# Designing an antibody against a Pedobacter MoaD/ThiS family protein

Target, a MoaD/ThiS family protein from Pedobacter: MKIKMYAVLKDYFPNTLEIASDIKAISELQKVLEDQNPSAKAILKLSRFAVDDAFVSLDFALKGGETISVIPPSSGG

Starting antibody Fv, numbered sequentially along each chain: VH: QVQLQHSGGGLEQPGGSLRISCAASGFSVDDFNMSWVRQAPGKGLQWVSTIMAGSDSIHYADSVRGRFTVSRDTSKNMVYLQMNSLRVEDTALYYCVKGSSYESFWGQGTLVTVSS VL: DIQMTQSPATLSVSPGETVTLSCRASQSVSIYLAWYRHKAGQAPMILVSGGTTLASGAPARFSGSGYGTEFTLTITSLQSEDFAVYYCLQYLLMPLTFGQGTKVEVK

Predicted complex (target, then binder):
């Protein structure tokens, strides 16, 4: 699955990440990203995740082929 | 049940080309990440390439990028590795690997030898 | 790219011993680490995936532990088929990366 970073998140991560593993839920993805860069933990907790242009909850189940957008809160970073 | 049958290995000269193949049974090659991994004589395992499940996303090791092309044919349930501009260091036993979240399944490998 | 470092490079042991192999990642791979046994003349065999999950068909004497950057494989009561090379693989991010291997040999 492909992960696209938006706005200030590009200061913490590459613009895109290619996940090789079979991550099962958005909550798991959030934990993976927090572990990759702990400095982003606070902003990731405030960020929203979109699958196929629709915002999803943390318990949203992943099938493995999705493109996921990570969208931080607007302004005030 | 799950089987990976290799073909197409052999001897080639530096600068030459070779295509190796992996026939899958027991699953669809479109449903799983499919990878090529190689082992040169006396060396460890080296990842070569992956074609991602459910997408056209393809990734290569830096050492083969621009020279090797991975592809799949869903109708024949095959995975291919086209190797161009071969170098002596490409000499290895090449494995086709079905990647999954819990288990990987490895074929028996095919030997590619590149020498003058 | 995530670098995987295995230790020790070589381990000389007797049958029936218990051994622990180590794998270190240069950055977190979460749980996405697999262990393989590779015996000469055979395809690699997966032993553990997800850091700790024993693979189907893998002998119960194998166990994995760890999370993030530090992982271990424990082999209790080594059998003759366990004298082989062991590899860890991170499969969180592309490019996939193997450790350089740990050779387990007869003392």

All structures and outcomes here come from computer predictions, not measurements.

## Mutant 1

What follows from heavy-chain D to S at position 30 and S to G at position 101, plus light-chain Y to N at position 91?

Prediction: The mutant comes out ahead of the start and becomes the current lead. Heavy-chain G101 gives up serine's hydrogen bond to target D22, while position 30 has no lasting contact. Light-chain N91 keeps a backbone bond to target S21 but loses the ring's packing. New hydrogen bonds to target E18 and D35 may compensate.

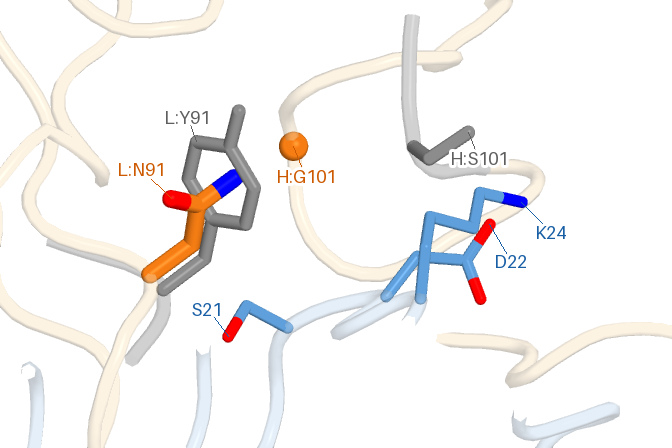
Light-chain Y to N at position 91 and heavy-chain S to G at position 101, old side chains gray and new orange, with target S21, D22 and K24 blue. Only one of the repeated predictions is pictured each time, with dashes for its possible hydrogen bonds; only those that persist from model to model count as bonds in the text.

## Mutant 2

How do heavy-chain G to S at position 99 and S to N at position 100 fare?

Prediction: They are expected to enhance affinity, and both join the current lead. In CDR-H3, position 100 trades its hold on target A20 for a backbone bond with D22, and heavy-chain Y102 now meets target K24. Position 99 stays off the target, though it may influence loop shape.

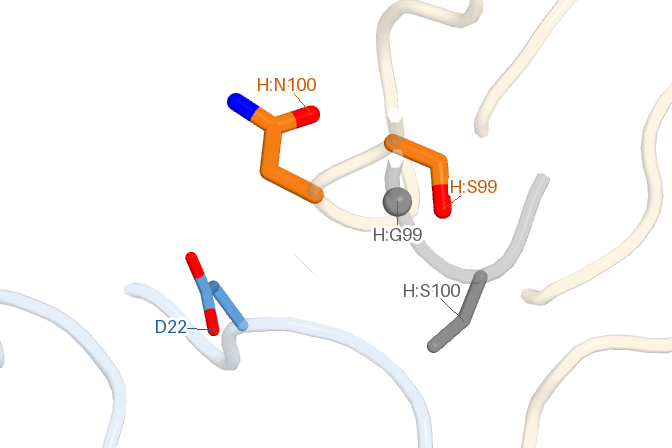
Heavy-chain swaps at positions 99 and 100 with target D22, the old binder overlaid on the new pose.

## Mutant 3

What about heavy-chain M to F at position 52, I to T at position 58 and N to S at position 100, with light-chain G to A at position 51?

Prediction: This mutant is predicted to bind much more weakly. Flexible heavy-chain M52 lies against target E18 and A20, whereas rigid phenylalanine only grazes the surface, suggesting a poorer fit. Heavy-chain position 100 also loses its bond to target D22. The other swapped sites make no stable contact.

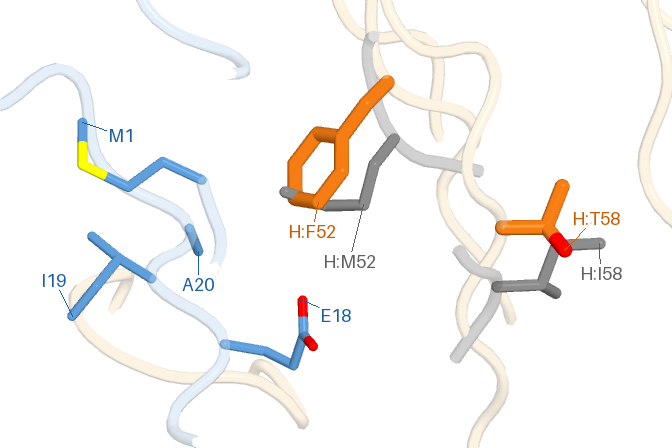
Heavy-chain swaps at positions 52 and 58, with target M1, E18, I19 and A20.

## Mutant 4

Do heavy-chain M to E at position 52 and G to A at position 54, with light-chain N to Y at position 91, change anything?

Prediction: The mutant comes out far behind. Heavy-chain E52 loses methionine's packing, perhaps repelled by acidic target E18; position 54 stays clear. Light-chain Y91 keeps the backbone pairing with target S21 but replaces asparagine's other hydrogen bonds with packing.

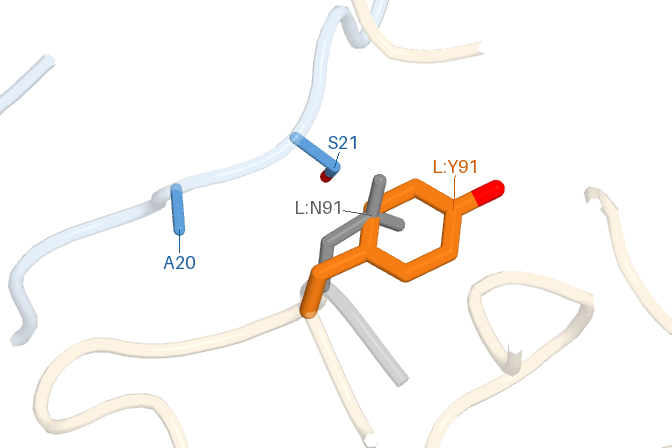
Light-chain N to Y at position 91, with target A20 and S21.

## Mutant 5

What if only heavy-chain M to E at position 52 and light-chain N to Y at position 91 are made?

Prediction: The pair is predicted to be very harmful, so the previous loss does not require the alanine. Heavy-chain E52 again leaves target E18 and A20 and merely brushes M1, while light-chain Y91 rests on target S21. Their individual effects remain unseparated.

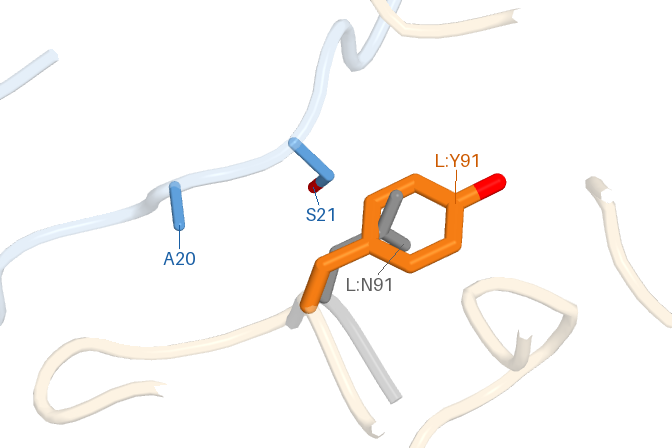
Light-chain N to Y at position 91, beside target A20 and S21.

## Mutant 6

How do heavy-chain G to S at position 101 and light-chain T to S at position 52 perform?

Prediction: They are expected to reduce affinity. Heavy-chain G101 only skims target S21, whereas serine bonds to the backbone of D22, but other heavy-chain contacts with target E18 and A20 disappear. Since light-chain position 52 stays off the target, glycine's flexibility may be what matters.

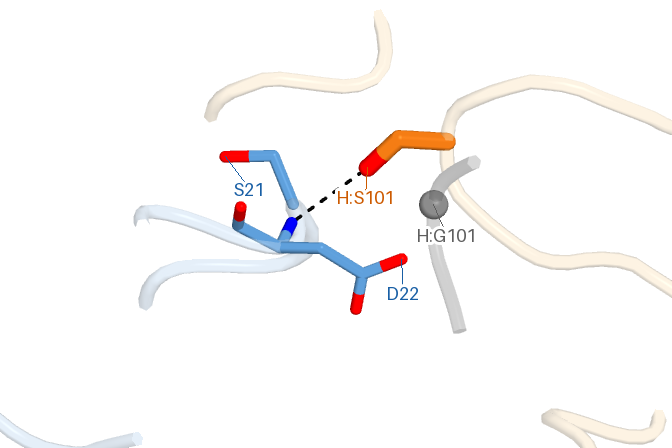
Heavy-chain G to S at position 101, with target S21 and D22.

## Mutant 7

What comes of light-chain S to H at position 30 and L to M at position 93?

Prediction: The mutant is inferior by the score. Light-chain H30 keeps serine's hydrogen bond to target D35 and adds packing against V32; methionine, like leucine, touches target L17. Light-chain Q27 loses its bond to target Q36, but the contacts offer no clear explanation.

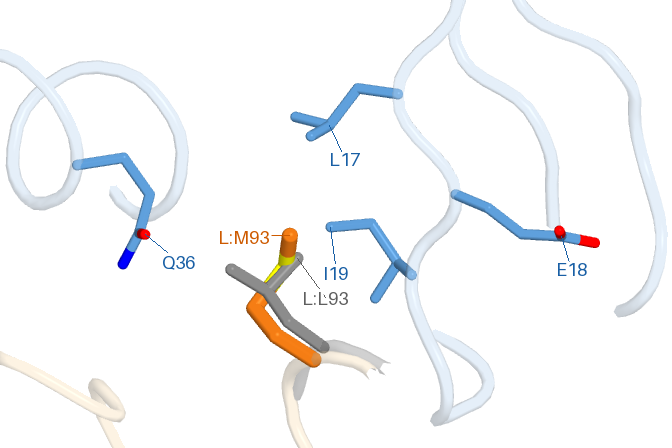
Light-chain L to M at position 93, with target L17, E18, I19 and Q36.

## Mutant 8

What about heavy-chain F to Y at position 32 and E to L at position 103, with light-chain I to K at position 31 and N to Y at position 91?

Prediction: This mutant is predicted to bind more tightly and becomes the current lead. Among the swapped residues, only light-chain Y91 steadily touches the target, again trading some hydrogen bonding to S21 for packing. Removing a glutamate and adding a lysine may suit this acidic site at a distance. Tyrosine's presence here also points to heavy-chain E52 as the likelier problem in mutants 4 and 5.

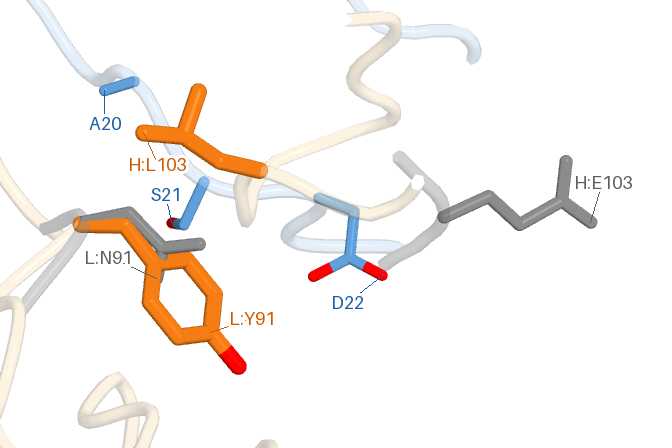
Swaps at light-chain position 91 and heavy-chain position 103, with target A20, S21 and D22.

## Mutant 9

Where do heavy-chain H to D at position 59 and light-chain Y to T at position 32 leave the design?

Prediction: It falls far behind the current lead. Heavy-chain H59 leans on target E18, where aspartate brings like charges together. In CDR-L1, short threonine still touches target S21 but loses tyrosine's packing on I23 and hydrogen bond to E28. Either swap could be costly.

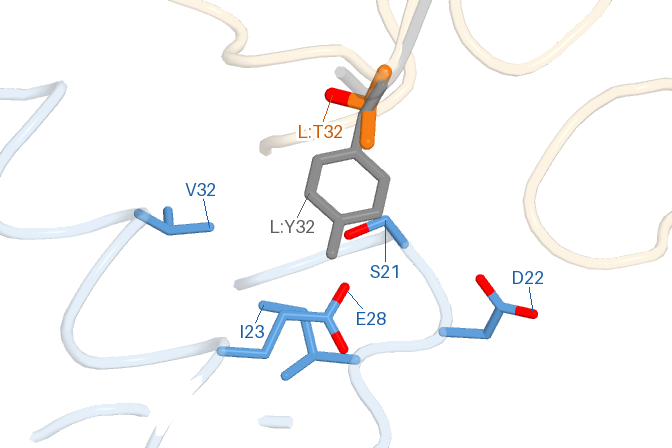
Light-chain Y to T at position 32, with target S21, I23 and E28.

## Mutant 10

How does the light chain take S to K at position 28, Y to L at position 91 and L to Y at position 93?

Prediction: Affinity is expected to drop sharply. Light-chain K28 shifts its packing from target D35 to Q36, and Y93 adds a bond to target Q36 while still touching I19. However, light-chain L91 loses the packing on target S21, and light-chain Q27 and S30 lose their hydrogen bonds. The larger residues at 28 and 93 may disturb their neighbours.

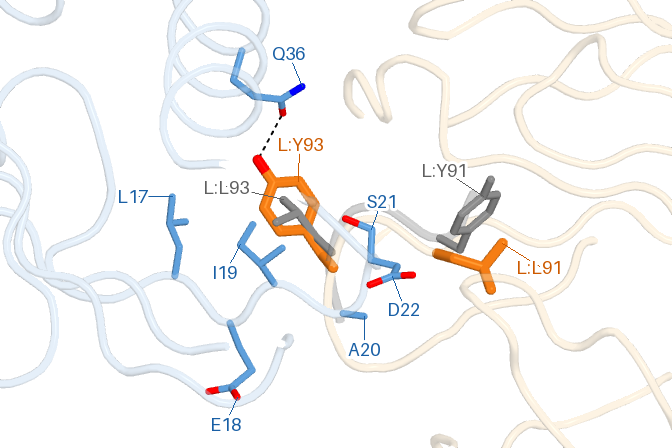
Light-chain swaps at positions 91 and 93, with target I19, S21 and Q36.

## Mutant 11

What happens with light-chain Y to T at position 32, L to R at position 92 and L to W at position 96?

Prediction: The mutant is far inferior by the score, and its placement is too uncertain to read contacts. In the current lead, light-chain Y32 reaches target I23 and E28, L92 covers target V32, and L96 grazes target A20. Charged arginine plausibly suits that nonpolar patch poorly, but no swap is isolated.

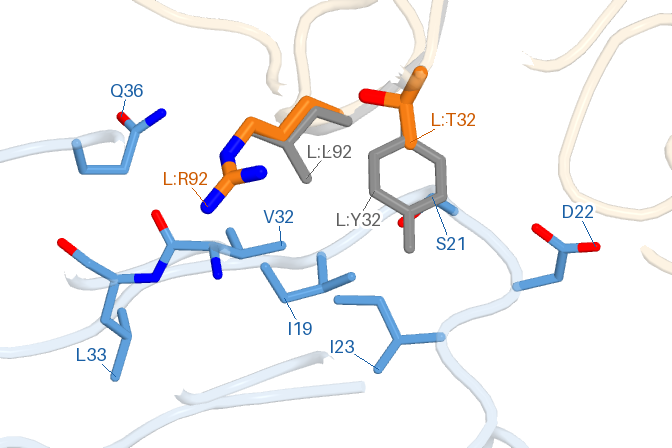
Light-chain swaps at positions 32 and 92, overlaid on the earlier pose, with target S21, I23 and V32.

## Mutant 12

How do heavy-chain L to E at position 103 and light-chain Y to F at position 32 and M to I at position 94 fare?

Prediction: Together they are predicted to be harmful. Light-chain F32 preserves the ring's packing but lacks the hydroxyl that bonds to target E28. Light-chain I94 retains methionine's contacts. Heavy-chain E103 makes no lasting contact, though its negative charge could contribute.

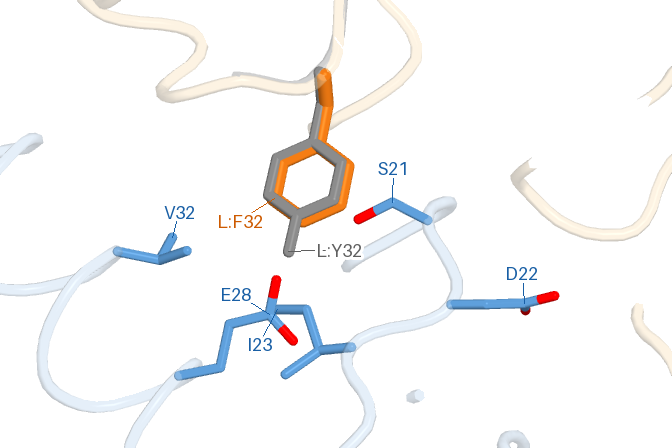
Light-chain Y to F at position 32, with target S21, I23 and E28.

## Mutant 13

What do light-chain M to H at position 94 and L to V at position 96 do?

Prediction: They are predicted to be harmless but no real gain, so the current lead stays. Histidine keeps the packing on target E18 and A20 and the backbone bond to E18, which needs no side-chain atoms. Valine, like leucine, only brushes target A20.

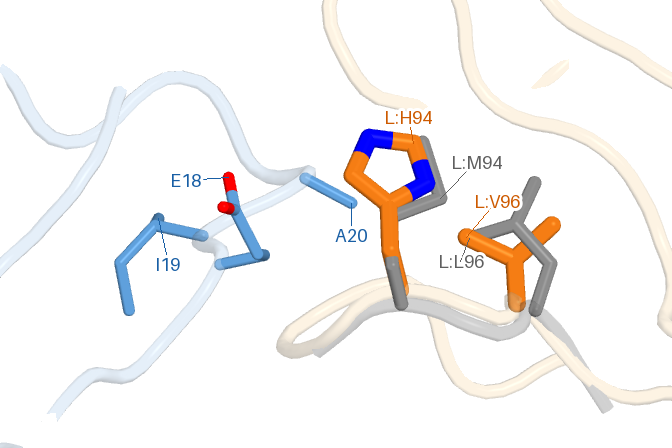
Light-chain swaps at positions 94 and 96, with target E18, I19 and A20.

## Mutant 14

What results from heavy-chain H to N at position 59, with light-chain S to K at position 28 and L to E at position 92?

Prediction: Binding is predicted to be much weaker, and no reliable arrangement emerges. The replaced residues lie against target E18, D35 and V32, respectively. Glutamate may be unwelcome beside nonpolar V32 on an already acidic surface, although the other swaps could share the blame.

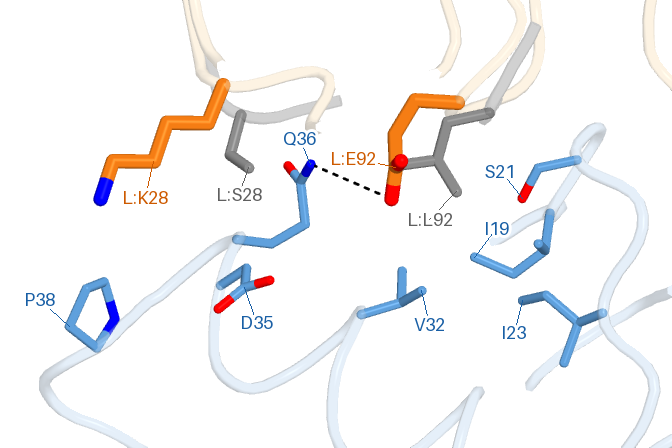
Light-chain swaps at positions 28 and 92, with target V32, D35 and Q36.

## Mutant 15

How about light-chain S to R at position 28 and L to S at position 93?

Prediction: The mutant comes out far behind. Light-chain R28 keeps serine's contacts and adds a salt bridge to target D35, but small, polar S93 loses leucine's packing on target I19. Hydrogen bonds from light-chain Q27 and Y67 also vanish. These losses seem to outweigh the salt bridge.

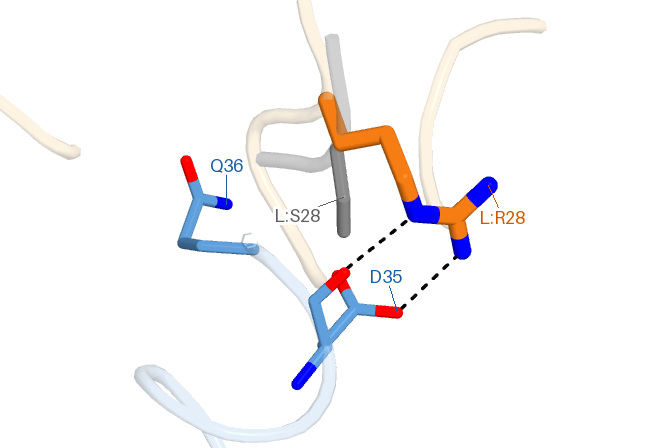
Light-chain S to R at position 28, with target D35 and Q36.

## Mutant 16

What follows from heavy-chain N to F at position 33 and G to L at position 101, plus light-chain Y to H at position 32 and Y to F at position 91?

Prediction: They are expected to reduce affinity greatly, and the complex cannot be modelled with confidence. Heavy-chain N33 and G101 skim the target around A20, perhaps leaving little room for bulk. Both replaced tyrosines rest on target S21, and histidine may fall short of E28.

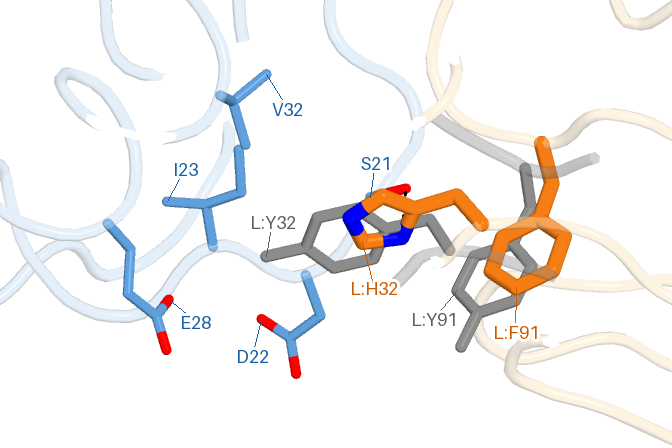
Light-chain swaps at positions 32 and 91, with target S21, I23 and E28.

## The design and its lessons

Mutant 8 is best overall, with a confidently modelled interface and a predicted large advantage over the start: VH: QVQLQHSGGGLEQPGGSLRISCAASGFSVSDYNMSWVRQAPGKGLQWVSTIMAGSDSIHYADSVRGRFTVSRDTSKNMVYLQMNSLRVEDTALYYCVKSNGYLSFWGQGTLVTVSS VL: DIQMTQSPATLSVSPGETVTLSCRASQSVSKYLAWYRHKAGQAPMILVSGGTTLASGAPARFSGSGYGTEFTLTITSLQSEDFAVYYCLQYLLMPLTFGQGTKVEVK

It carries heavy-chain S30, Y32, S99, N100, G101 and L103, plus light-chain K31; light-chain position 91 is back to tyrosine.

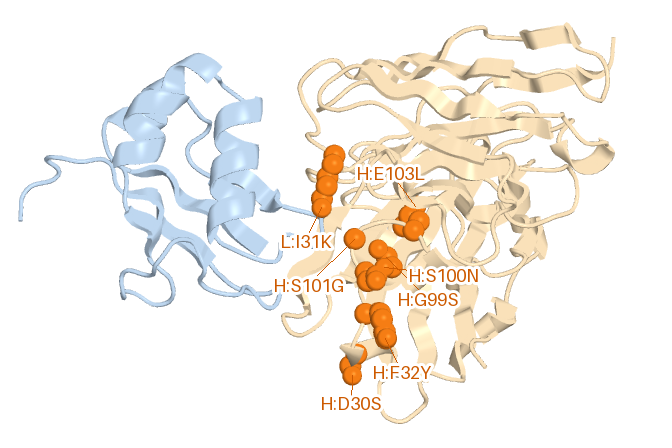
The final complex, target pale blue and binder pale orange, with side chains that differ from the start as orange spheres.

The predictions favor an interface carried mainly by the light chain. Its Y91, L92 and M94 pair their backbones with target S21, A20 and E18. Light-chain leucines at 92 and 93 appear to suit nonpolar target V32 and I19, while position 94 tolerates histidine. Light-chain position 32 seems to want tyrosine, with a ring for target S21 and I23 and a hydroxyl for E28. Neutral polar light-chain Q27, S28, S30 and framework Y67 hold target helix residues D35 and Q36.

On the heavy chain, the predictions favor H59 against target E18, methionine at 52 and glycine at 101. They discourage acids near target E18, bulky bases at light-chain position 28 and charge at light-chain position 92. Because the swaps come in groups, each of these preferences is an inference.